# Editing a minibinder against a Bordetella DUF4376 protein

The target is a DUF4376 domain-containing protein from Bordetella.

Target sequence: MIYYAQSTGGFYDSAVHGTAIPPDAVQITAAERDRALDAQASGKTISGVDSNGNMVLSDPPAPTLDELKLAKAADMTAACLAAIDSGFDYDGHRFDSDLVSRTNIIGTATGVQAGIALPQGFTWRTSDNENVPMDGDGVIALGAALLQHVNQQYATSWQLKAQIEAATTPEDIAAISWPSTP

Starting binder sequence: SVNFNENGYIKLKYQVVDAEGEILKEEIGELRSEEEVLEFFLDGADEFFKFMEENPLQDKPLPSLYFTELED

Computed backbone of the complex, before any changes:
Amino acid sequence: MIYYAQSTGGFYDSAVHGTAIPPDAVQITAAERDRALDAQASGKTISGVDSNGNMVLSDPPAPTLDELKLAKAADMTAACLAAIDSGFDYDGHRFDSDLVSRTNIIGTATGVQAGIALPQGFTWRTSDNENVPMDGDGVIALGAALLQHVNQQYATSWQLKAQIEAATTPEDIAAISWPSTP
Amino acid sequence: SVNFNENGYIKLKYQVVDAEGEILKEEIGELRSEEEVLEFFLDGADEFFKFMEENPLQDKPLPSLYFTELED
Repeated sequence: MIYYAQSTGGFYDSAVHGTAIPPDAVQITAAERDRALDAQASGKTISGVDSNGNMVLSDPPAPTLDELKLAKAADMTAACLAAIDSGFDYDGHRFDSDLVSRTNIIGTATGVQAGIALPQGFTWRTSDNENVPMDGDGVIALGAALLQHVNQQYATSWQLKAQIEAATTPEDIAAISWPSTP
Repeated sequence: SVNFNENGYIKLKYQVVDAEGEILKEEIGELRSEEEVLEFFLDGADEFFKFMEENPLQDKPLPSLYFTELED
């Protein structure tokens, strides 16, 4: 037999818990237990049980405006970082911009500016595995394009966070999203 | 080419600096080949991007990365 105890917020089974079942426990059906657990998994709160063994469910408290703003701003930070890492278009090609790629681009461009020669036949590999021939000026220009890509994502994030801060309703916050761009 | 001095090295510093001027990371190297110089630039770039990722995109401008040649 299955029980729910308001005093503990726990489900009990007489075959397992025996005399450990709280004295306020109310017998419920397995179907009511499953209904309550399914509702809890979908975000509802178990408020209790009535005397007939019907589980009482409620919605969780609504987030405050400040909680919604904080969550949306975190979403925009994550979207910004993902956009930085997702590659960038330059000169008719798409280049990788993950941390290793960004490090290699900037480090190599800096090395060229400091007088390090590129090997003969130097190429940069694109996101679609094409080898693009580059000289030193080409690598310096690739570095500039990468930094422009990064700065654009930060600027977008700042603009969206300003909109979040100015929002006065949950609906206005929900409408703010990262732009769909590559 | 890199200009190594008469003792066969170049002395370099990199700094990652926040928007308020605080040094987040600084390294100095006495470097004796173009390979070592490139590795030093790669290290500076790696540290710069790691600070960008570990420092949220909140209300601060981006950090800066500086390379400086030092005298003996």

All structures and outcomes described here are predictions from a structural model, plausible but untested by experiment.

1. The predicted result of the binder edit D59→V is a large setback relative to the starting design. D59 lies in a binder loop and only grazes target W158, yet with valine there the binder cannot be placed reliably on the target. So faint a contact does not explain the loss, though the loop may need a small polar residue to hold its shape. The starting design remains the incumbent, the best design so far and the one that receives the next edit.

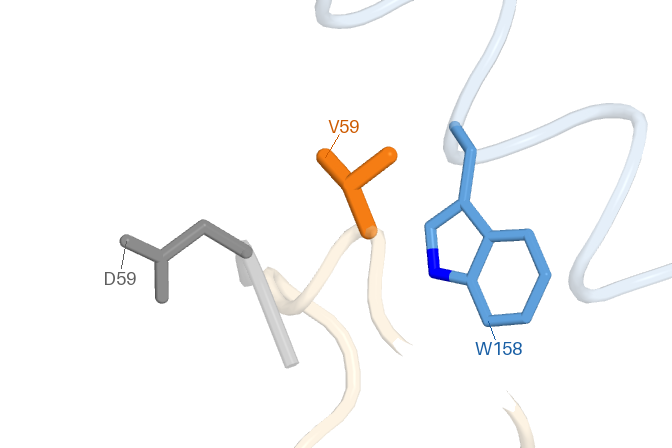
Binder edit D59→V beside target W158, with the old side chain in gray, the new one in orange and the target in blue. Here and below, any dashes link polar atoms that lie close in one sampled model; the text goes by what most predictions agree on, which may be fewer bonds.

2. The modelled outcome for L38→F, compared with the incumbent, is a loss. L38, in the binder's first helix, lightly brushes target G107, T108 and I116. Phenylalanine settles against T108 alone. The larger, more rigid ring probably fits this spot less well than leucine, despite making one firmer contact. L38 stays.

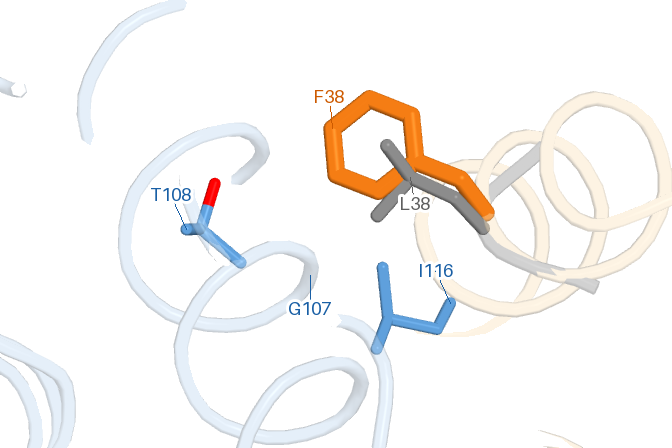
Binder edit L38→F with target G107, T108 and I116.

3. Versus the incumbent, the M52→Q design is predicted to be much the stronger binder. M52, farther along the same helix, rests against target Y154. Glutamine preserves that contact and adds a backbone hydrogen bond with Y154. Elsewhere, binder F49 gains contact with target L147, binder E53 with target L81, and binder L62 with target W158. A polar side chain of similar length seems to let this whole region seat more closely. The edit is carried forward.

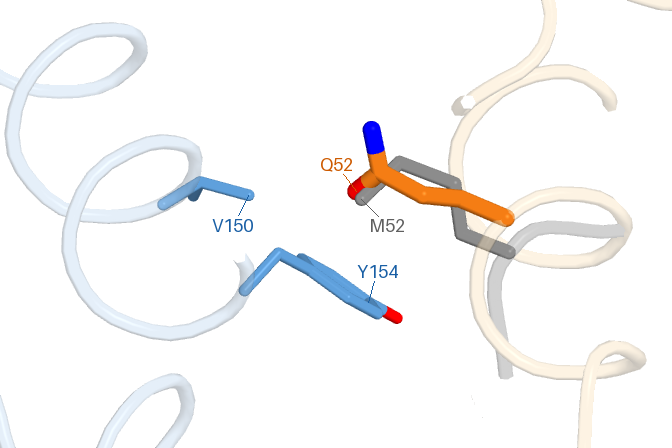
Binder edit M52→Q with target V150 and Y154.

4. The complex formed by the target and the binder bearing E34→K is expected to be far looser than with the incumbent. E34, in the binder's first helix, lies against I116 in a target loop, whereas lysine only skims G115 and I116. Binder S1 loses its backbone hydrogen bond to target G115, and binder V2 and E53 lose contact with target I116 and L81, respectively. Reversing the charge may unsettle the binder's N-terminus beside this loop, although no charged target partner is evident. E34 stays.

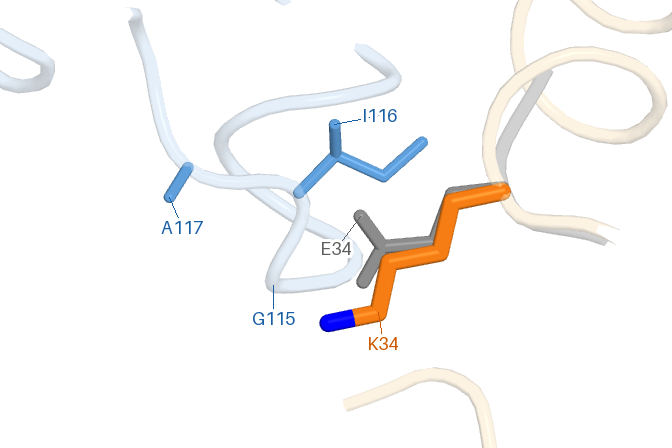
Binder edit E34→K with target G115, I116 and A117.

5. In terms of predicted binding, E34→V is a step backward from the incumbent. Valine maintains the contact with target I116, but its surroundings shift. Binder S1 and V2 form backbone hydrogen bonds with target A114, replacing the bond from S1 to target G115. Binder L38 takes over from V37 against target I116, and binder Q58 loses a backbone hydrogen bond with target W158. Both replacements of E34 break the bond to G115, suggesting that glutamate helps align this end of the interface. The edit is dropped.

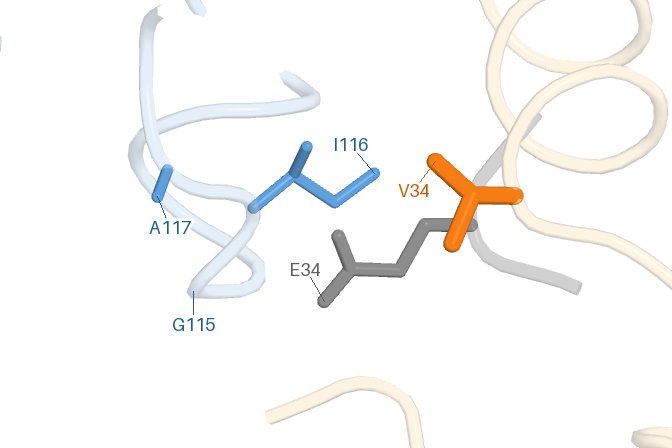
Binder edit E34→V with target G115, I116 and A117.

6. For F41→Y, the prediction is a large setback. F41, in the binder's first helix, covers T110, G111 and A114 on a target helix, where small residues leave room for a ring. Tyrosine keeps these contacts and also reaches target G107, but binder V2 and E34 separate from target I116, and binder F49 from target L147. Accommodating the hydroxyl probably displaces the binder enough to spoil packing elsewhere. F41 stays.

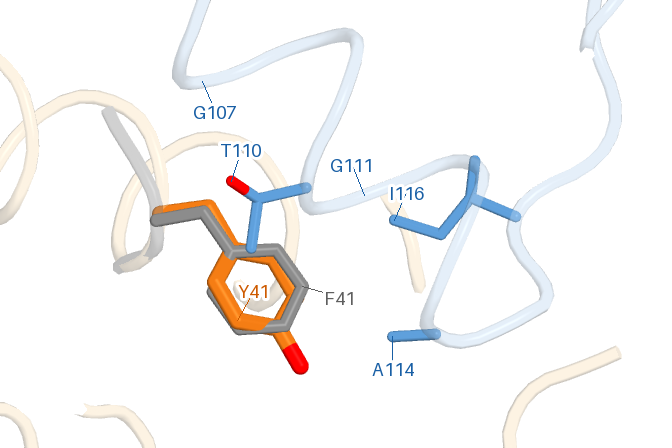
Binder edit F41→Y with target G107, T110, G111, A114 and I116.

7. The computed outcome for F41→D, with the incumbent as the point of comparison, is a heavy loss. With aspartate in place of the ring that covers target T110, G111 and A114, no dependable bound arrangement emerges. Aspartate is short and its charge is costly to bury. Together with the tyrosine result, this suggests that the patch favors a large, wholly nonpolar side chain. The incumbent stands.

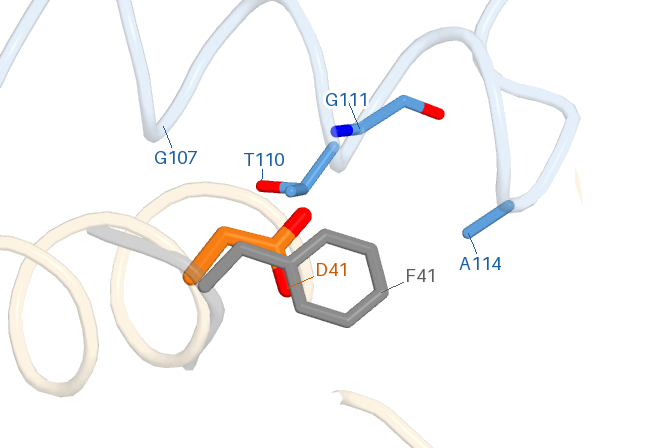
Binder edit F41→D with target G107, T110, G111 and A114.

8. Versus the incumbent, the F49→Y design is predicted to bind far more weakly. F49 projects from the binder's first helix among target L99, R102, T103, I106 and L147. With tyrosine, the binder's position becomes too uncertain to assign contacts. The pocket is largely hydrophobic, so a likely cause is a hydroxyl that lacks either room or a hydrogen-bonding partner. F49 stays.

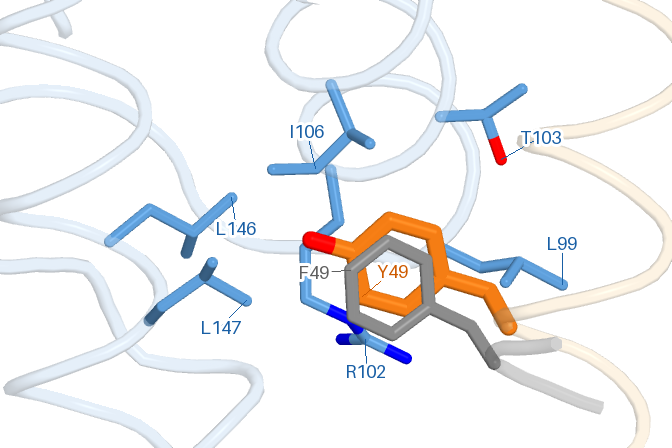
Binder edit F49→Y with target L99, R102, T103, I106, L146 and L147.

9. The complex with the binder bearing L42→M is expected to be tighter than with the incumbent. L42, in the binder's first helix, meets target T103 and G107. Methionine leans on T103 alone, and binder F49 loses its own contact with that threonine. These contacts do not account for the gain, though a flexible, unbranched chain may adapt better to the surface of the target helix. The new incumbent carries L42→M/M52→Q.

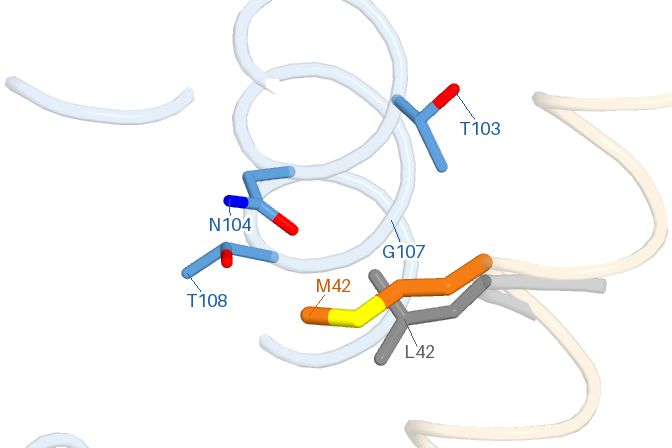
Binder edit L42→M with target T103, N104, G107 and T108.

10. In terms of modelled binding, M42→I is a step backward from the incumbent. Isoleucine touches target G107 instead of T103, while binder F49 regains T103. Restoring that contact is evidently not enough. Isoleucine branches next to the backbone, and its result fits the inference that unbranched methionine suits this helical position better than either branched residue. M42 stays.

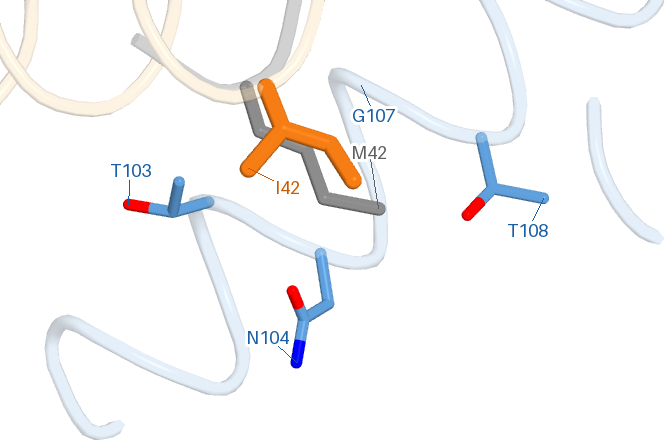
Binder edit M42→I with target T103, N104, G107 and T108.

11. The prediction for D46→Q is a neutral change. D46, in the binder's first helix, makes only glancing contact with target L99 and T103. The longer, uncharged glutamine rests more fully on T103, but neither the closer contact nor the removal of charge appears to matter much. The edit is not carried forward.

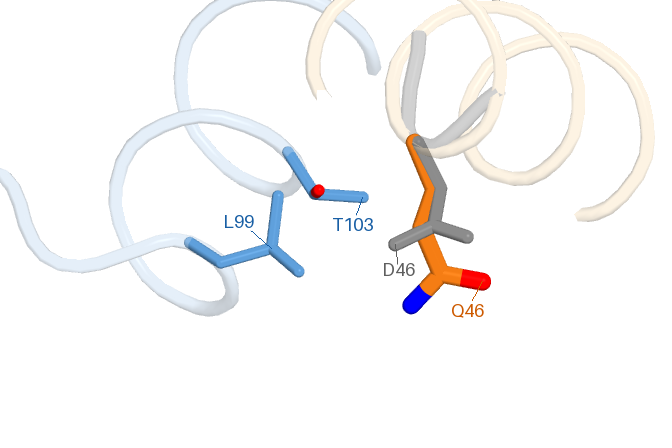
Binder edit D46→Q with target L99 and T103.

12. The predicted outcome for F49→Y, now made in the incumbent containing M42, is a large loss. Here binder F49 nestles among target L99, R102, I106 and L147, and tyrosine again leaves the binder without a reliable placement. The same result in two backgrounds suggests that the pocket itself disfavors the hydroxyl. F49 is retained.

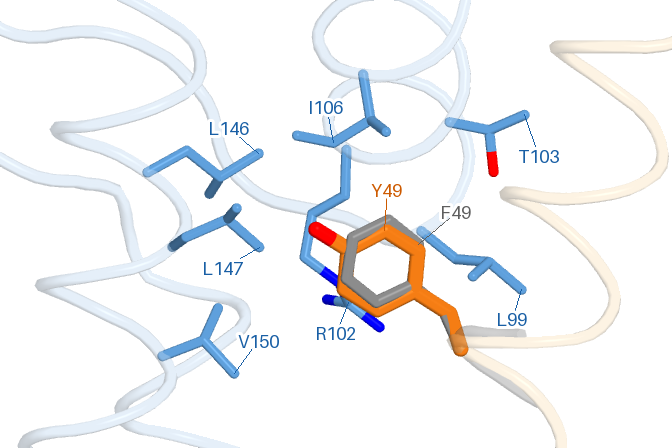
Binder edit F49→Y with target L99, R102, T103, I106, L146, L147 and V150.

13. Versus the incumbent, the E27→K design is predicted to bind about equally well. Position 27 lies in the binder's second strand, and neither side chain makes lasting contact with the target. The same charge reversal is costly at binder position 34, so distance from the interface probably explains the tolerance here. The incumbent is unchanged.

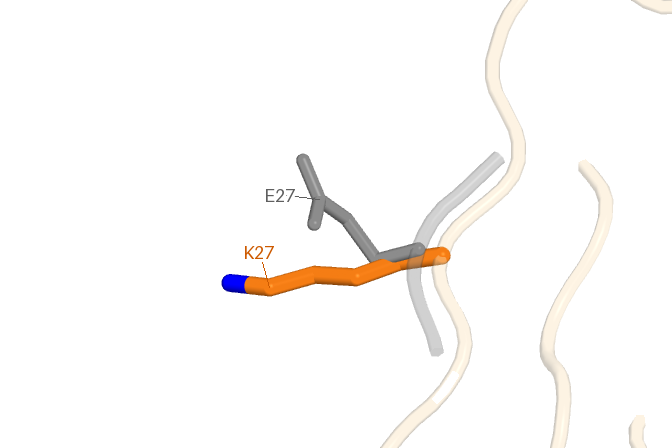
Binder edit E27→K, with no target residue near enough to be drawn.

14. The complex with the binder bearing Q58→Y is expected to be looser than with the incumbent. At the end of the binder's first helix, Q58 lies against target Y154, hydrogen-bonds to S157 and makes a backbone hydrogen bond with W158. Tyrosine exchanges all of this for contact with target K161. The added bulk apparently cannot repay the lost polar interactions. Q58 stays.

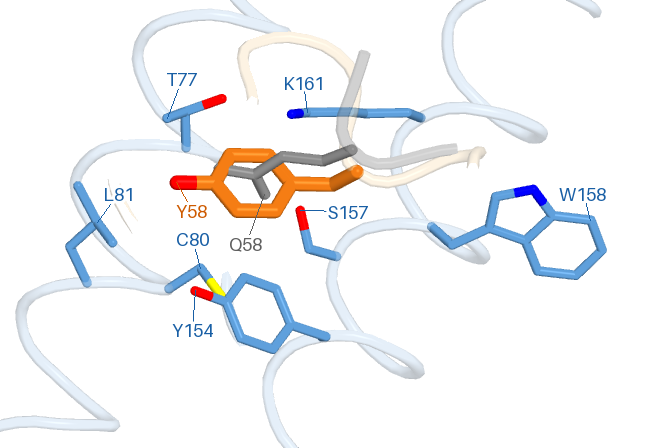
Binder edit Q58→Y with target residues including Y154, S157, W158 and K161.

15. In terms of predicted binding, P56→Y is an improvement over the incumbent. P56, near the end of the binder's first helix, has no persistent target contact. Tyrosine spans two target helices, touching T77, C80 and L81 on one and Y154 and S157 on the other, and it hydrogen-bonds to S157 and K161. Binder Q52 loses its backbone hydrogen bond with target Y154. Binder E53 loses a salt bridge to target R102 but also escapes the like charge of target D85. Filling a site that suits both ring and hydroxyl plausibly outweighs the losses, and the edit is carried forward.

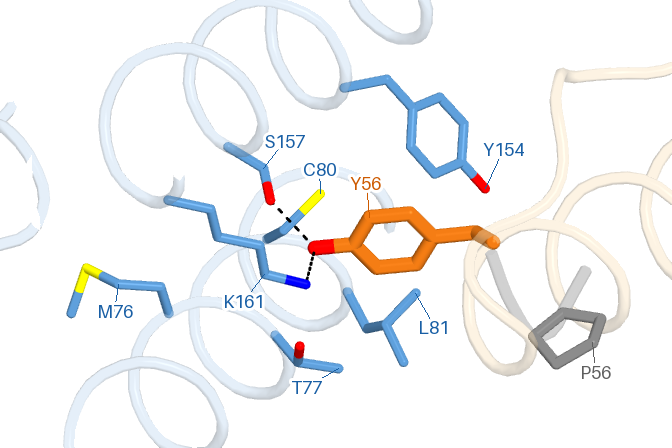
Binder edit P56→Y, with the old binder laid onto the new pose, beside target residues including T77, C80, L81, Y154, S157 and K161.

16. For F67→D, the computed result is a neutral change. F67, in the binder's third strand, sits against target T110, which aspartate scarcely reaches. Meanwhile binder V2 gains contact and a backbone hydrogen bond with target G115, and binder L38 meets target T108. These gains may offset the missing ring, or the ring may contribute little. The incumbent stands.

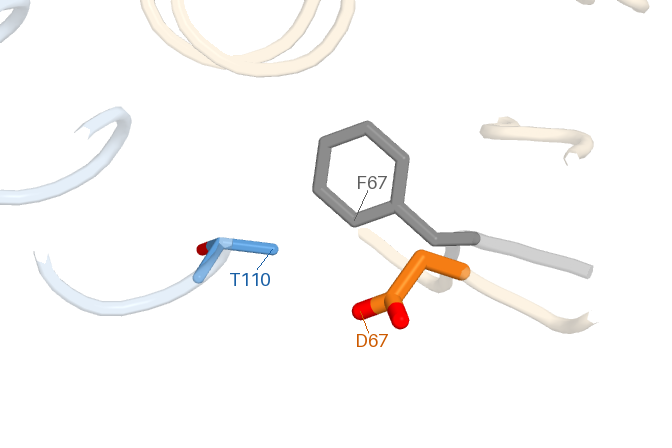
Binder edit F67→D with target T110.

The best design overall carries L42→M/M52→Q/P56→Y. It is predicted to bind far better than the starting design, and its interface is modelled with confidence.

Final binder sequence: SVNFNENGYIKLKYQVVDAEGEILKEEIGELRSEEEVLEFFMDGADEFFKFQEENYLQDKPLPSLYFTELED

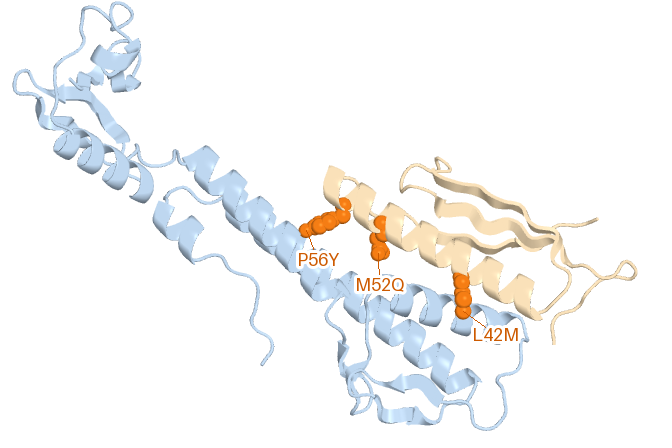
The whole final complex, with the target in pale blue, the binder in pale orange and the side chains that differ from the start as orange spheres.

Against this target, the predictions favor a binder helix presenting two phenylalanines: F41 over target G107, T110, G111 and A114, and F49 among target L99, R102, I106 and L147. Between them, flexible methionine is preferred at binder position 42, beside target T103 and G107. Around target Y154, the favored side chains combine packing with polar character: glutamine at binder positions 52 and 58, and tyrosine at 56, where it can hydrogen-bond to target S157 and K161. At the other end, binder S1, V2, E34 and V37 hold the target loop at G115 and I116, with glutamate the best residue tried at 34.

The predictions argue against a hydroxyl on either of the two rings, aspartate at binder position 41, lysine or valine at 34, the aromatic replacements tried at 38 and 58, and valine at 59. Binder positions 27, 46 and 67 each tolerate the one replacement tried, without predicted benefit.